# Tuning a minibinder against a universal stress protein

The target was a universal stress protein from Candidatus Borrarchaeum sp., possibly a single domain of the full protein.

Target sequence: MYTKILVPIDGSKIALKAAGHAINMAKQMNAELVILYVAPETEDTRTRKQLFGDAALEEEIAKFSELFGKSYIKEVERICSTKDVKMHTMIIRGKPGPKIIEEAKKEDIDLIVMGRKSEMTETMQLGPAARYVAEHSKCPVLIITLSAPDFC

Starting minibinder, 68 residues: QITVTPPEKPGGPIRVNIDGSEFYIGGKGIDSSPKHVKRLERALKEAKSDKDPVAEIIKAINKKLEKQ

Predicted structure:
């Protein structure tokens, strides 16, 4: 039986669908959920640093990223408010794929449930984060597509 | 109507289709060889749950790992 499930989210519809499936599974298995938001570095963030170039600006950018993460986490919590599932949340900064693997190891995760891609497109290919996690994770990785049913 | 398809490249994720819903299974410990993919497909068909296809995938994976 799985005891601890990691759910990476990024605010996309597919990530929320993956979270819904993970919550339903966690309830059935009496497993704990860990909801992870990874705030990626973007070209916009790098450009602002180049233009303004100080640690104070970098701190303000990190605070905005955390606020976005908190908003996305609230969305997941609202979906699952009636499920009575033990849930812990984490917000970190970095590259999503590598950070998901790193946190899965630190938290002793035995199942990762995530969406196929972070974008809202109908492409058939795995996104970079999902591909990286599927190739490097020591524990099983279940990847949800938009064709999967909604449970929450 | 359950199908399990091996990846195009060794070590890639397995594709699972359950009544039109598509999922992928990855991870270093997952054996994606055609023989194991067929065994996983049979296990999912025998598990017989119409209500929660995702839970049946997860149970089938866990059962395989315990035998290794």
């Amino acid at each position: 039986m799985y005891t601890k499930i990691l759910v990476p989210i990024d605010g996309s519809k597919i990530a929320l669908k993956a979270a819904g499936h993970a919550i339903n599974m966690a309830k059935q298995m009496n497993a704990e959920l860990v909801i992870l938001y990874v705030a990626p570095e973007t070209e916009d963030t790098r450009t602002r640093k180049q233009l303004f170039g100080d640690a104070a600006l970098e701190e303000e950018i990190a605070k905005f990223s955390e606020l976005f993460g908190k908003s996305y986490i609230k969305e997941v919590e609202r979906i699952c408010s009636t499920k009575d599932v033990k849930m812990h949340t984490m917000i970190i900064r970095g590259k999503p794929g590598p950070k998901i693997i790193e946190e899965a190891k630190k938290e002793d995760i035995d199942l990762i449930v995530m969406g196929r891609k972070s974008e809202m497109t109908e492409t058939m290919q795995l996104g970079p984060a999902a591909r990286y996690v599927a190739e490097h994770s020591k524990c099983p990785v279940l990847i949800i597509t938009l064709s999967a049913p909604d449970f929450c | 109507q359950i199908t399990v398809t091996p990846p195009e490249k060794p070590g890639g994720p397995i594709r699972v289709n359950i009544d039109g819903s598509e999922f992928y299974i990855g991870g270093k410990g997952i054996d994606s060889s055609p023989k194991h993919v067929k065994r996983l497909e049979r296990a999912l068909k025998e598990a017989k749950s119409d209500k929660d296809p995702v839970a049946e995938i997860i149970k089938a994976i866990n059962k395989k790992l315990e035998k290794q």

The site centred on a hydrophobic target strand, Val141 to Ile144, with its flanking loops and a helix bearing His21, Asn24, Met25 and Gln28. The binder's third strand paired with the target strand through backbone hydrogen bonds, while its second helix lay against target Tyr2, Met25 and Leu142. All structures and outcomes here were predicted by computer, and binding was never measured.

## 1. Y24W + D52E + A55P

With Y24W + D52E + A55P, computed binding went down from the starting design. On the binder's third strand, Trp24 kept the backbone pairing with target Ile143 but lost tyrosine's hydrogen bond to the target's Met124 backbone. Binder loop residue Asp52 had hydrogen-bonded to target Asn24 and Gln28, whereas the longer glutamate held only Gln28. Either loss may have mattered, as may proline in the second helix.

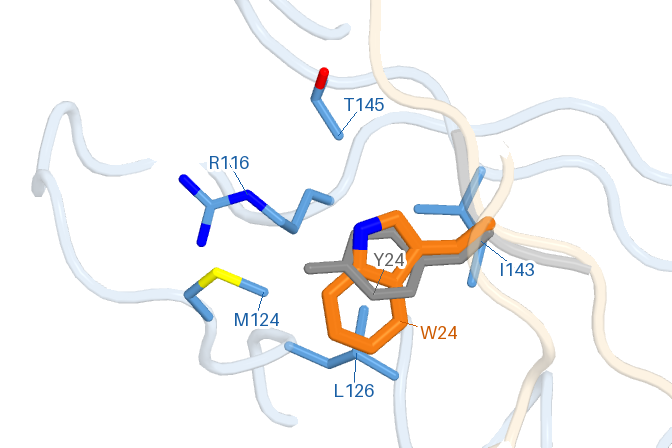
Y24W near target Met124, Leu126 and Ile143, with the old side chain gray, the new one orange and target residues blue. The close-ups each come from a single predicted structure, whose polar contacts are dashed; the text counts only contacts that most of the models share.

## 2. S21R + R42K

S21R + R42K left computed binding about the same. On the third strand, Arg21 traded serine's hydrogen bond to the target's Ser147 backbone for packing against target Ser147 and Pro149, perhaps an even exchange. Position 42, in the binder's first helix, had no lasting contact either way. The starting design remained the running best.

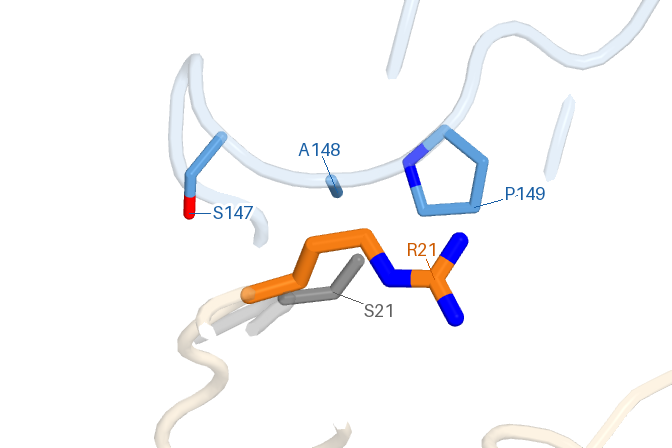
S21R beside target Ser147, Ala148 and Pro149.

## 3. G20T + Y24E

G20T + Y24E was computed to be strongly unfavorable, and the binder could not be placed reliably. Binder Tyr24 had covered target Leu126, Ile143 and Thr145, a largely nonpolar patch that would probably suit a carboxylate poorly. Replacing the flexible loop glycine may also have contributed.

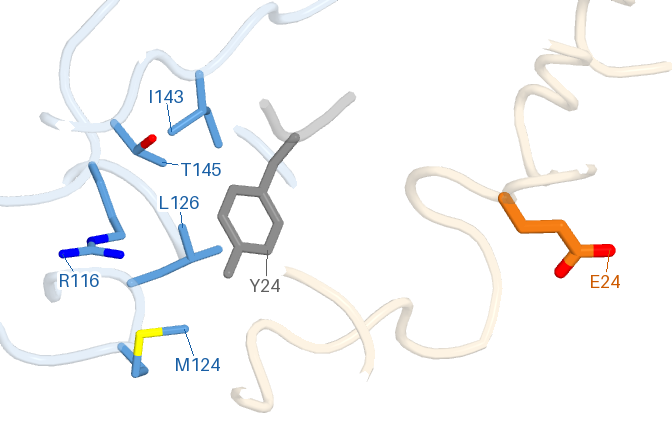
Y24E laid onto the earlier pose, near target Leu126, Ile143 and Thr145.

## 4. K28E + I58L

The modelled interface improved with K28E + I58L, and this design became the running best. In the loop after the third strand, Glu28 kept the backbone bond to target Ser137 and added a salt bridge to target Lys138, replacing a like charge with a complementary one. In the second helix, Leu58 stayed against target Tyr2, Met25, Leu111 and Leu142, left Met29, and gained a hydrogen bond from its backbone to Tyr2. Either mutation could explain the gain.

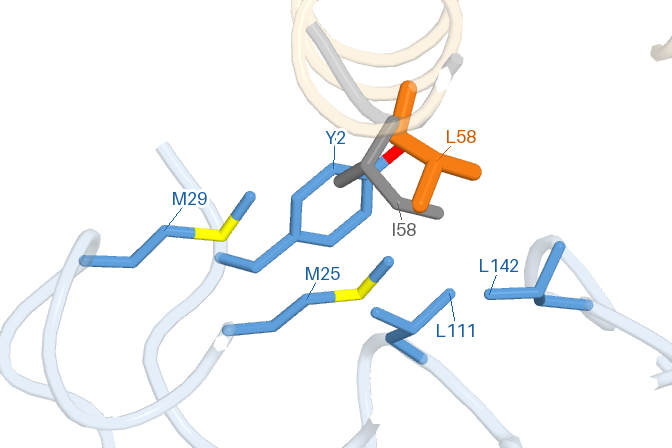
I58L among target Tyr2, Met25, Met29, Leu111 and Leu142.

## 5. P13I + S21R + F23Y

P13I + S21R + F23Y had a positive predicted effect, and all three were carried into the running best. Binder loop residue 13 switched from target Leu126 to Ala134, and binder Arg21 again lay along target Ser147 and Pro149. On the third strand, Tyr23 kept phenylalanine's contacts with target His21, Leu142, Ile144 and Ala148, with no evident hydrogen bond from its hydroxyl. The contacts did not single out a cause.

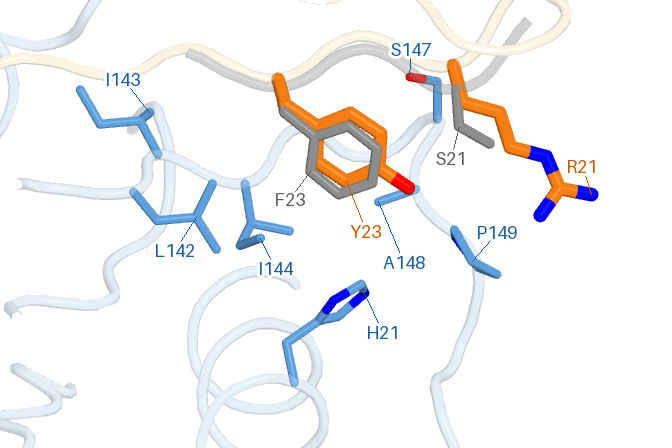
F23Y and S21R near target His21, Ile144, Ser147 and Pro149.

## 6. E22L + I25T

E22L + I25T sent computed binding sharply down. Both lay on the pairing strand. Binder Leu22 retained its backbone bonds and added contact with target Met124, while Thr25 hydrogen-bonded to the backbone of target Val141, which isoleucine had only grazed. These gains did not explain the drop. A smaller, polar residue at 25 may have weakened the binder's own packing, and its Tyr23 did lose target Leu142.

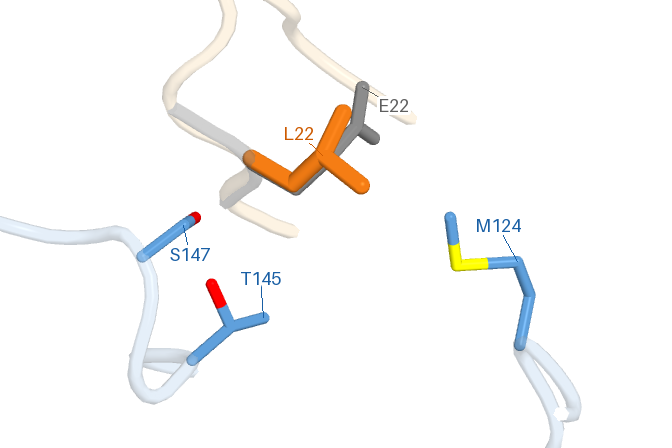
E22L beside target Met124, Thr145 and Ser147.

## 7. G29W + L58M

G29W + L58M was computed to be roughly neutral and was not kept. Unlike glycine, the binder's loop Trp29 packed against target Lys138 and bonded to its backbone, but neighbouring Glu28 lost its packing there. In the second helix, Met58 gave up target Met25 and Leu111. Gains and losses may have cancelled.

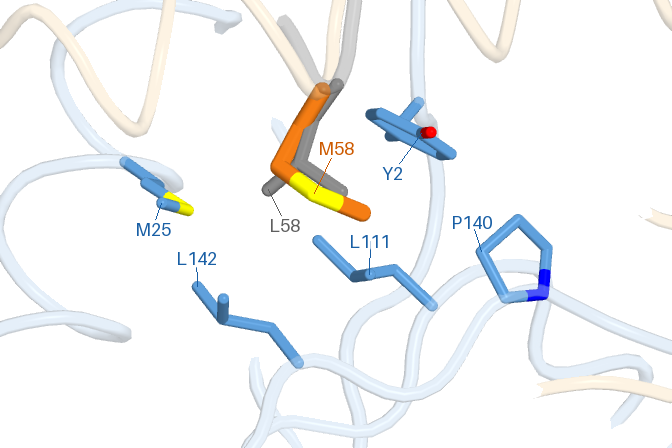
L58M among target Tyr2, Met25, Leu111 and Leu142.

## 8. G20T + A55S

Under G20T + A55S, the modelled interface deteriorated badly. Binder Thr20 only brushed target Ser147, as glycine had, and helical Ser55 gained a hydrogen bond to target Gln28, so their contacts offered little explanation. G20T also appeared in design 3, suggesting that this loop needed a backbone shape difficult for threonine, though the mutation was never tested alone.

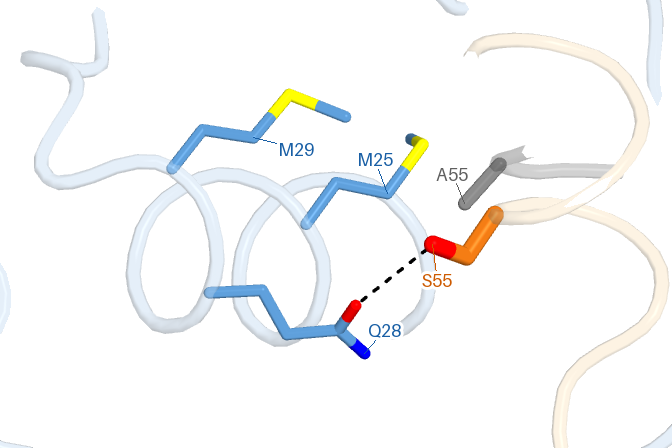
A55S near target Met25, Gln28 and Met29.

## 9. N17D + Y23F

The predicted effect of N17D + Y23F was negative. Binder Phe23 touched the same target residues as tyrosine, and position 17, on the second strand, stayed off the interface. The contacts left the cause open: it could have been the missing hydroxyl or the added charge.

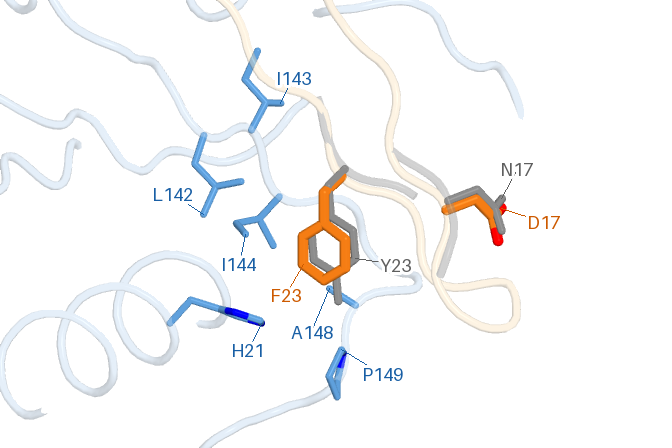
Y23F and N17D, with target His21, Leu142, Ile144 and Ala148.

## 10. I30L + V37I + A55E

After I30L + V37I + A55E, computed binding went down. Binder loop residue Ile30 had rested on target Pro140, a contact the differently branched leucine lost. Helical Glu55 only skimmed target Gln28, while binder Asp52 lost its bond to that residue, possibly disturbed by the nearby charge. Position 37, in the first helix, remained outside the interface.

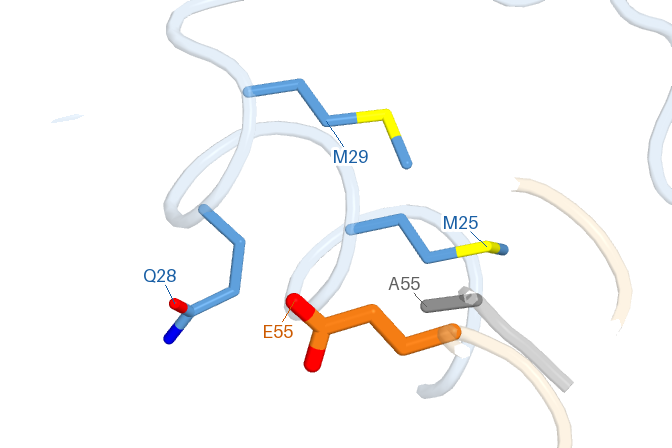
A55E near target Met25, Gln28 and Met29.

## 11. I13W + R21I + K59T

I13W + R21I + K59T had a large negative predicted effect. The bulky loop Trp13 reached beyond target Ala134 to Met124, Val141 and Ile143. However, binder Ile21 lost arginine's packing on target Ser147 and Pro149, and helical Thr59 lost target Met29. Binder residues 22 to 24 also shed contacts, so the extra tryptophan packing apparently could not offset a loosened strand.

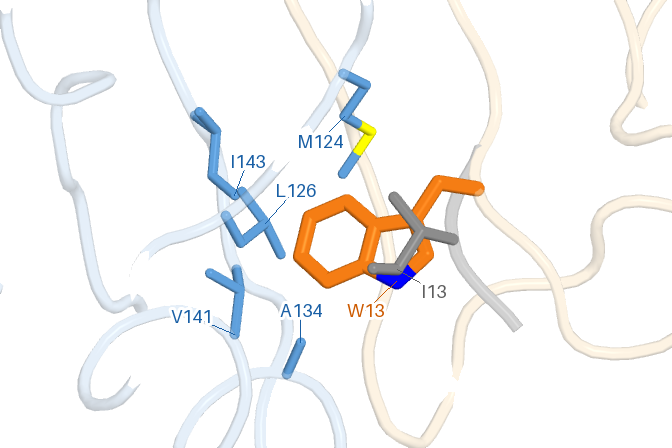
I13W near target Met124, Ala134, Val141 and Ile143.

## 12. Y23W + G26I + G27M

Y23W + G26I + G27M drove computed binding far down, leaving no trustworthy model of the complex. Binder Gly26 and Gly27, where the strand became a loop, had made backbone bonds to target Val141 and Ala134. Added side chains could have blocked that close approach, and tryptophan may have crowded the space held by binder Tyr23.

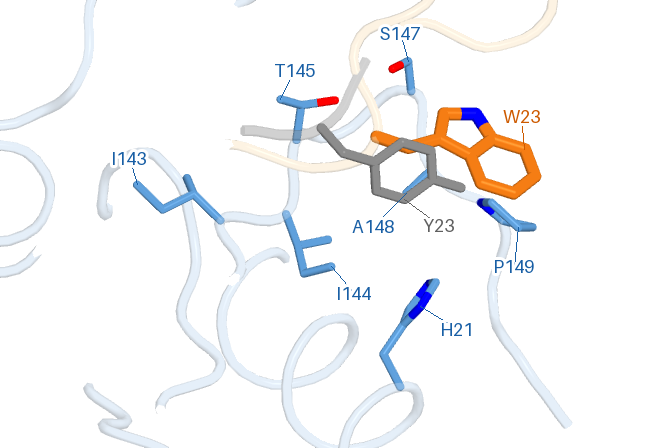
Y23W laid onto the earlier pose, near target His21, Ile144 and Ala148.

## 13. Y24L + V54H + A55H

With Y24L + V54H + A55H, the modelled interface deteriorated greatly. Binder Leu24 kept the strand pairing but lost target Leu126. In the second helix, His54 hydrogen-bonded to target His21 and Asn24, while His55 made no stable contact. Binder positions 54 and 58 both lost target Leu142, suggesting that new polar bonds were a poor substitute for hydrophobic packing.

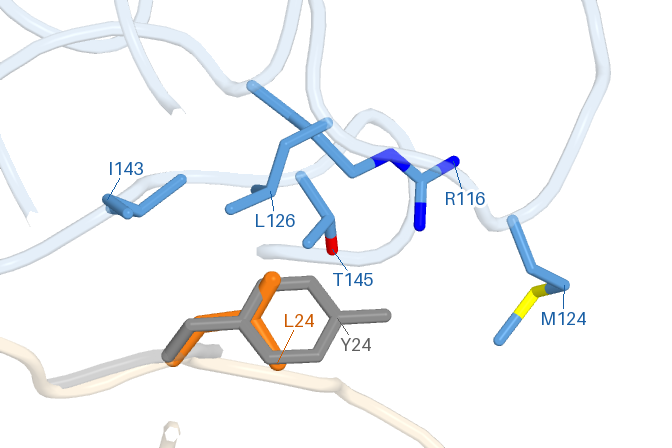
Y24L near target Arg116, Leu126, Ile143 and Thr145.

## 14. D52T + N62I + E66V

D52T + N62I + E66V was computed to be unfavorable. Binder Thr52 lost aspartate's bonds to target Asn24 and Gln28. In the second helix, Asn62 and Glu66 had hydrogen-bonded to the target's Met1 backbone, which nonpolar side chains cannot do. Binder Ile62 packed against target Tyr2 and Pro140, but this seemingly did not repay the loss of polar anchors at both ends of the helix.

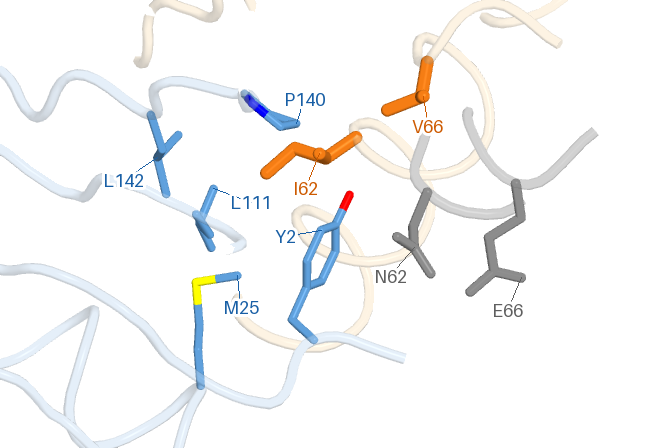
N62I and E66V near target Tyr2 and Pro140, with the old binder laid onto the new pose.

## 15. G26E + E28D

G26E + E28D brought computed binding steeply down, and the binder's placement became uncertain. As in design 12, a side chain at strand position 26 may have obstructed pairing with target Val141. Shortening the binder's Glu28 could also have strained its salt bridge to target Lys138.

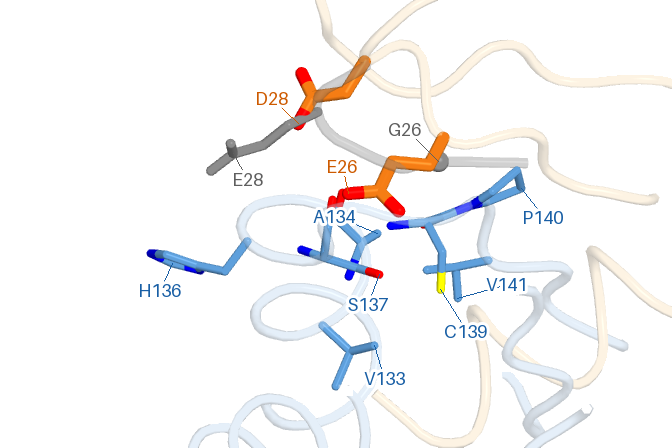
E28D and G26E laid onto the earlier pose, near target His136, Ser137 and Val141.

## 16. R21N + I25R

For R21N + I25R, the predicted effect was severely negative, with no dependable binding arrangement. Binder Arg21 had packed against target Ser147 and Pro149, whereas Ile25 had hardly reached target Val141 and Leu142. Since serine had been tolerated at 21, and design 6 also made position 25 polar, losing this hydrophobic strand residue seemed the likelier cause.

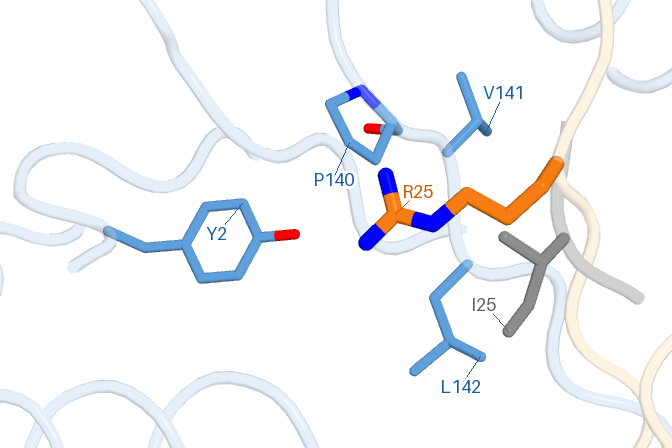
I25R laid onto the earlier pose, near target Tyr2, Pro140, Val141 and Leu142.

## 17. I14L + Y23L + I30D

I14L + Y23L + I30D was computed to be highly unfavorable, and the binder shifted. Of tyrosine's target partners, binder Leu23 kept only Leu142, and the charged loop Asp30 lost target Pro140. Position 14, on the second strand, stayed out of contact. Removing both an aromatic ring and a hydrophobic loop contact plausibly let the pairing strand slip.

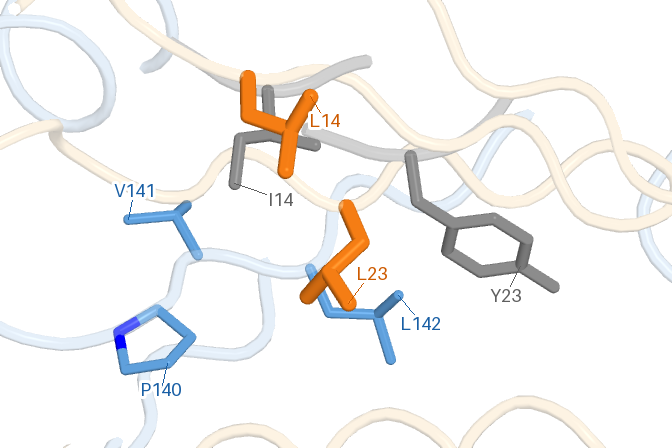
Y23L and I14L with target Pro140, Val141 and Leu142, the old binder laid onto the new pose.

## 18. D31S + D52L + N62I

Following D31S + D52L + N62I, the modelled interface deteriorated sharply and the binder moved. None of the new residues held a contact, although loop position 31 had none before. The bonds from binder Asp52 to target Asn24 and Gln28, and from binder Asn62 to target Met1, disappeared. As in design 14, binder Leu58 also lost target Tyr2, suggesting that these polar residues helped seat the helix.

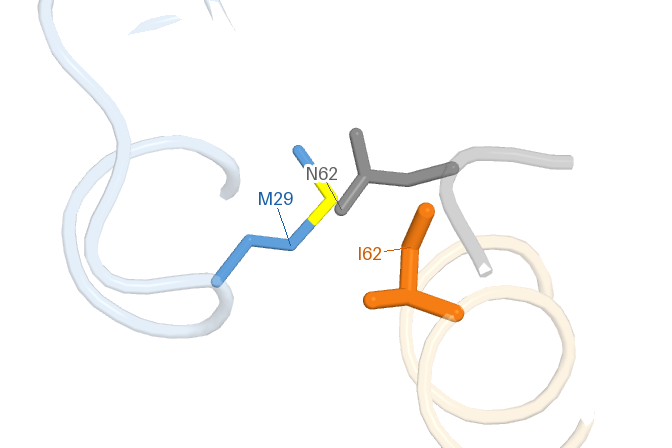
N62I with target Met29, the old binder laid onto the new pose.

## 19. G20S + L58M + L65E

G20S + L58M + L65E lowered computed binding. In the second helix, Glu65 lost leucine's contact with target Pro140, Met58 lost target Leu111, and the bonds to target Met1 vanished. Binder Ser20 remained peripheral. Because L58M had been tolerated in design 7, the new charge or the lost glycine seemed more suspect.

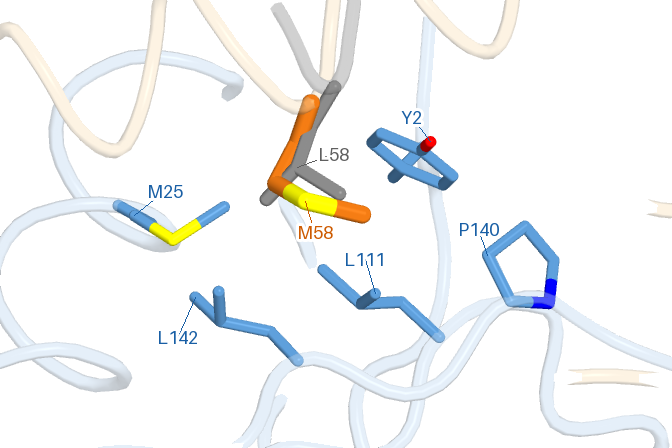
L58M among target Tyr2, Met25, Leu111, Pro140 and Leu142.

## What this target wants from a binder

Design 5 was the best overall. It carried P13I + S21R + F23Y + K28E + I58L, had a confidently modelled interface, and was predicted to bind far better than the start.

Final sequence: QITVTPPEKPGGIIRVNIDGREYYIGGEGIDSSPKHVKRLERALKEAKSDKDPVAEILKAINKKLEKQ

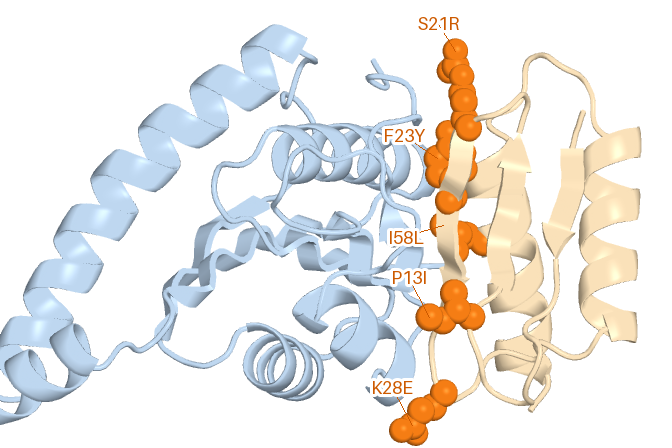
The final complex, with the target pale blue, the binder pale orange and side chains that differ from the start as orange spheres.

Mutations always came in groups, so preferences at single positions remain inferences. The predictions favored a binder strand paired with target Val141 to Thr145, with tyrosines at binder positions 23 and 24, hydrophobic Ile25, and glycines at 20, 26 and 27. In the following binder loop, they favored acidic Glu28 facing target Lys138 and Ile30 against target Pro140.

On the binder's second helix, they favored aliphatic Val54, Leu58 and Leu65 over the nonpolar surface around target Met25, Leu142 and Pro140, flanked by hydrogen bonds from binder Asp52, Asn62 and Glu66. They disfavored adding side chains at those glycines, placing charges against nonpolar patches, and replacing the polar anchors with hydrophobic residues.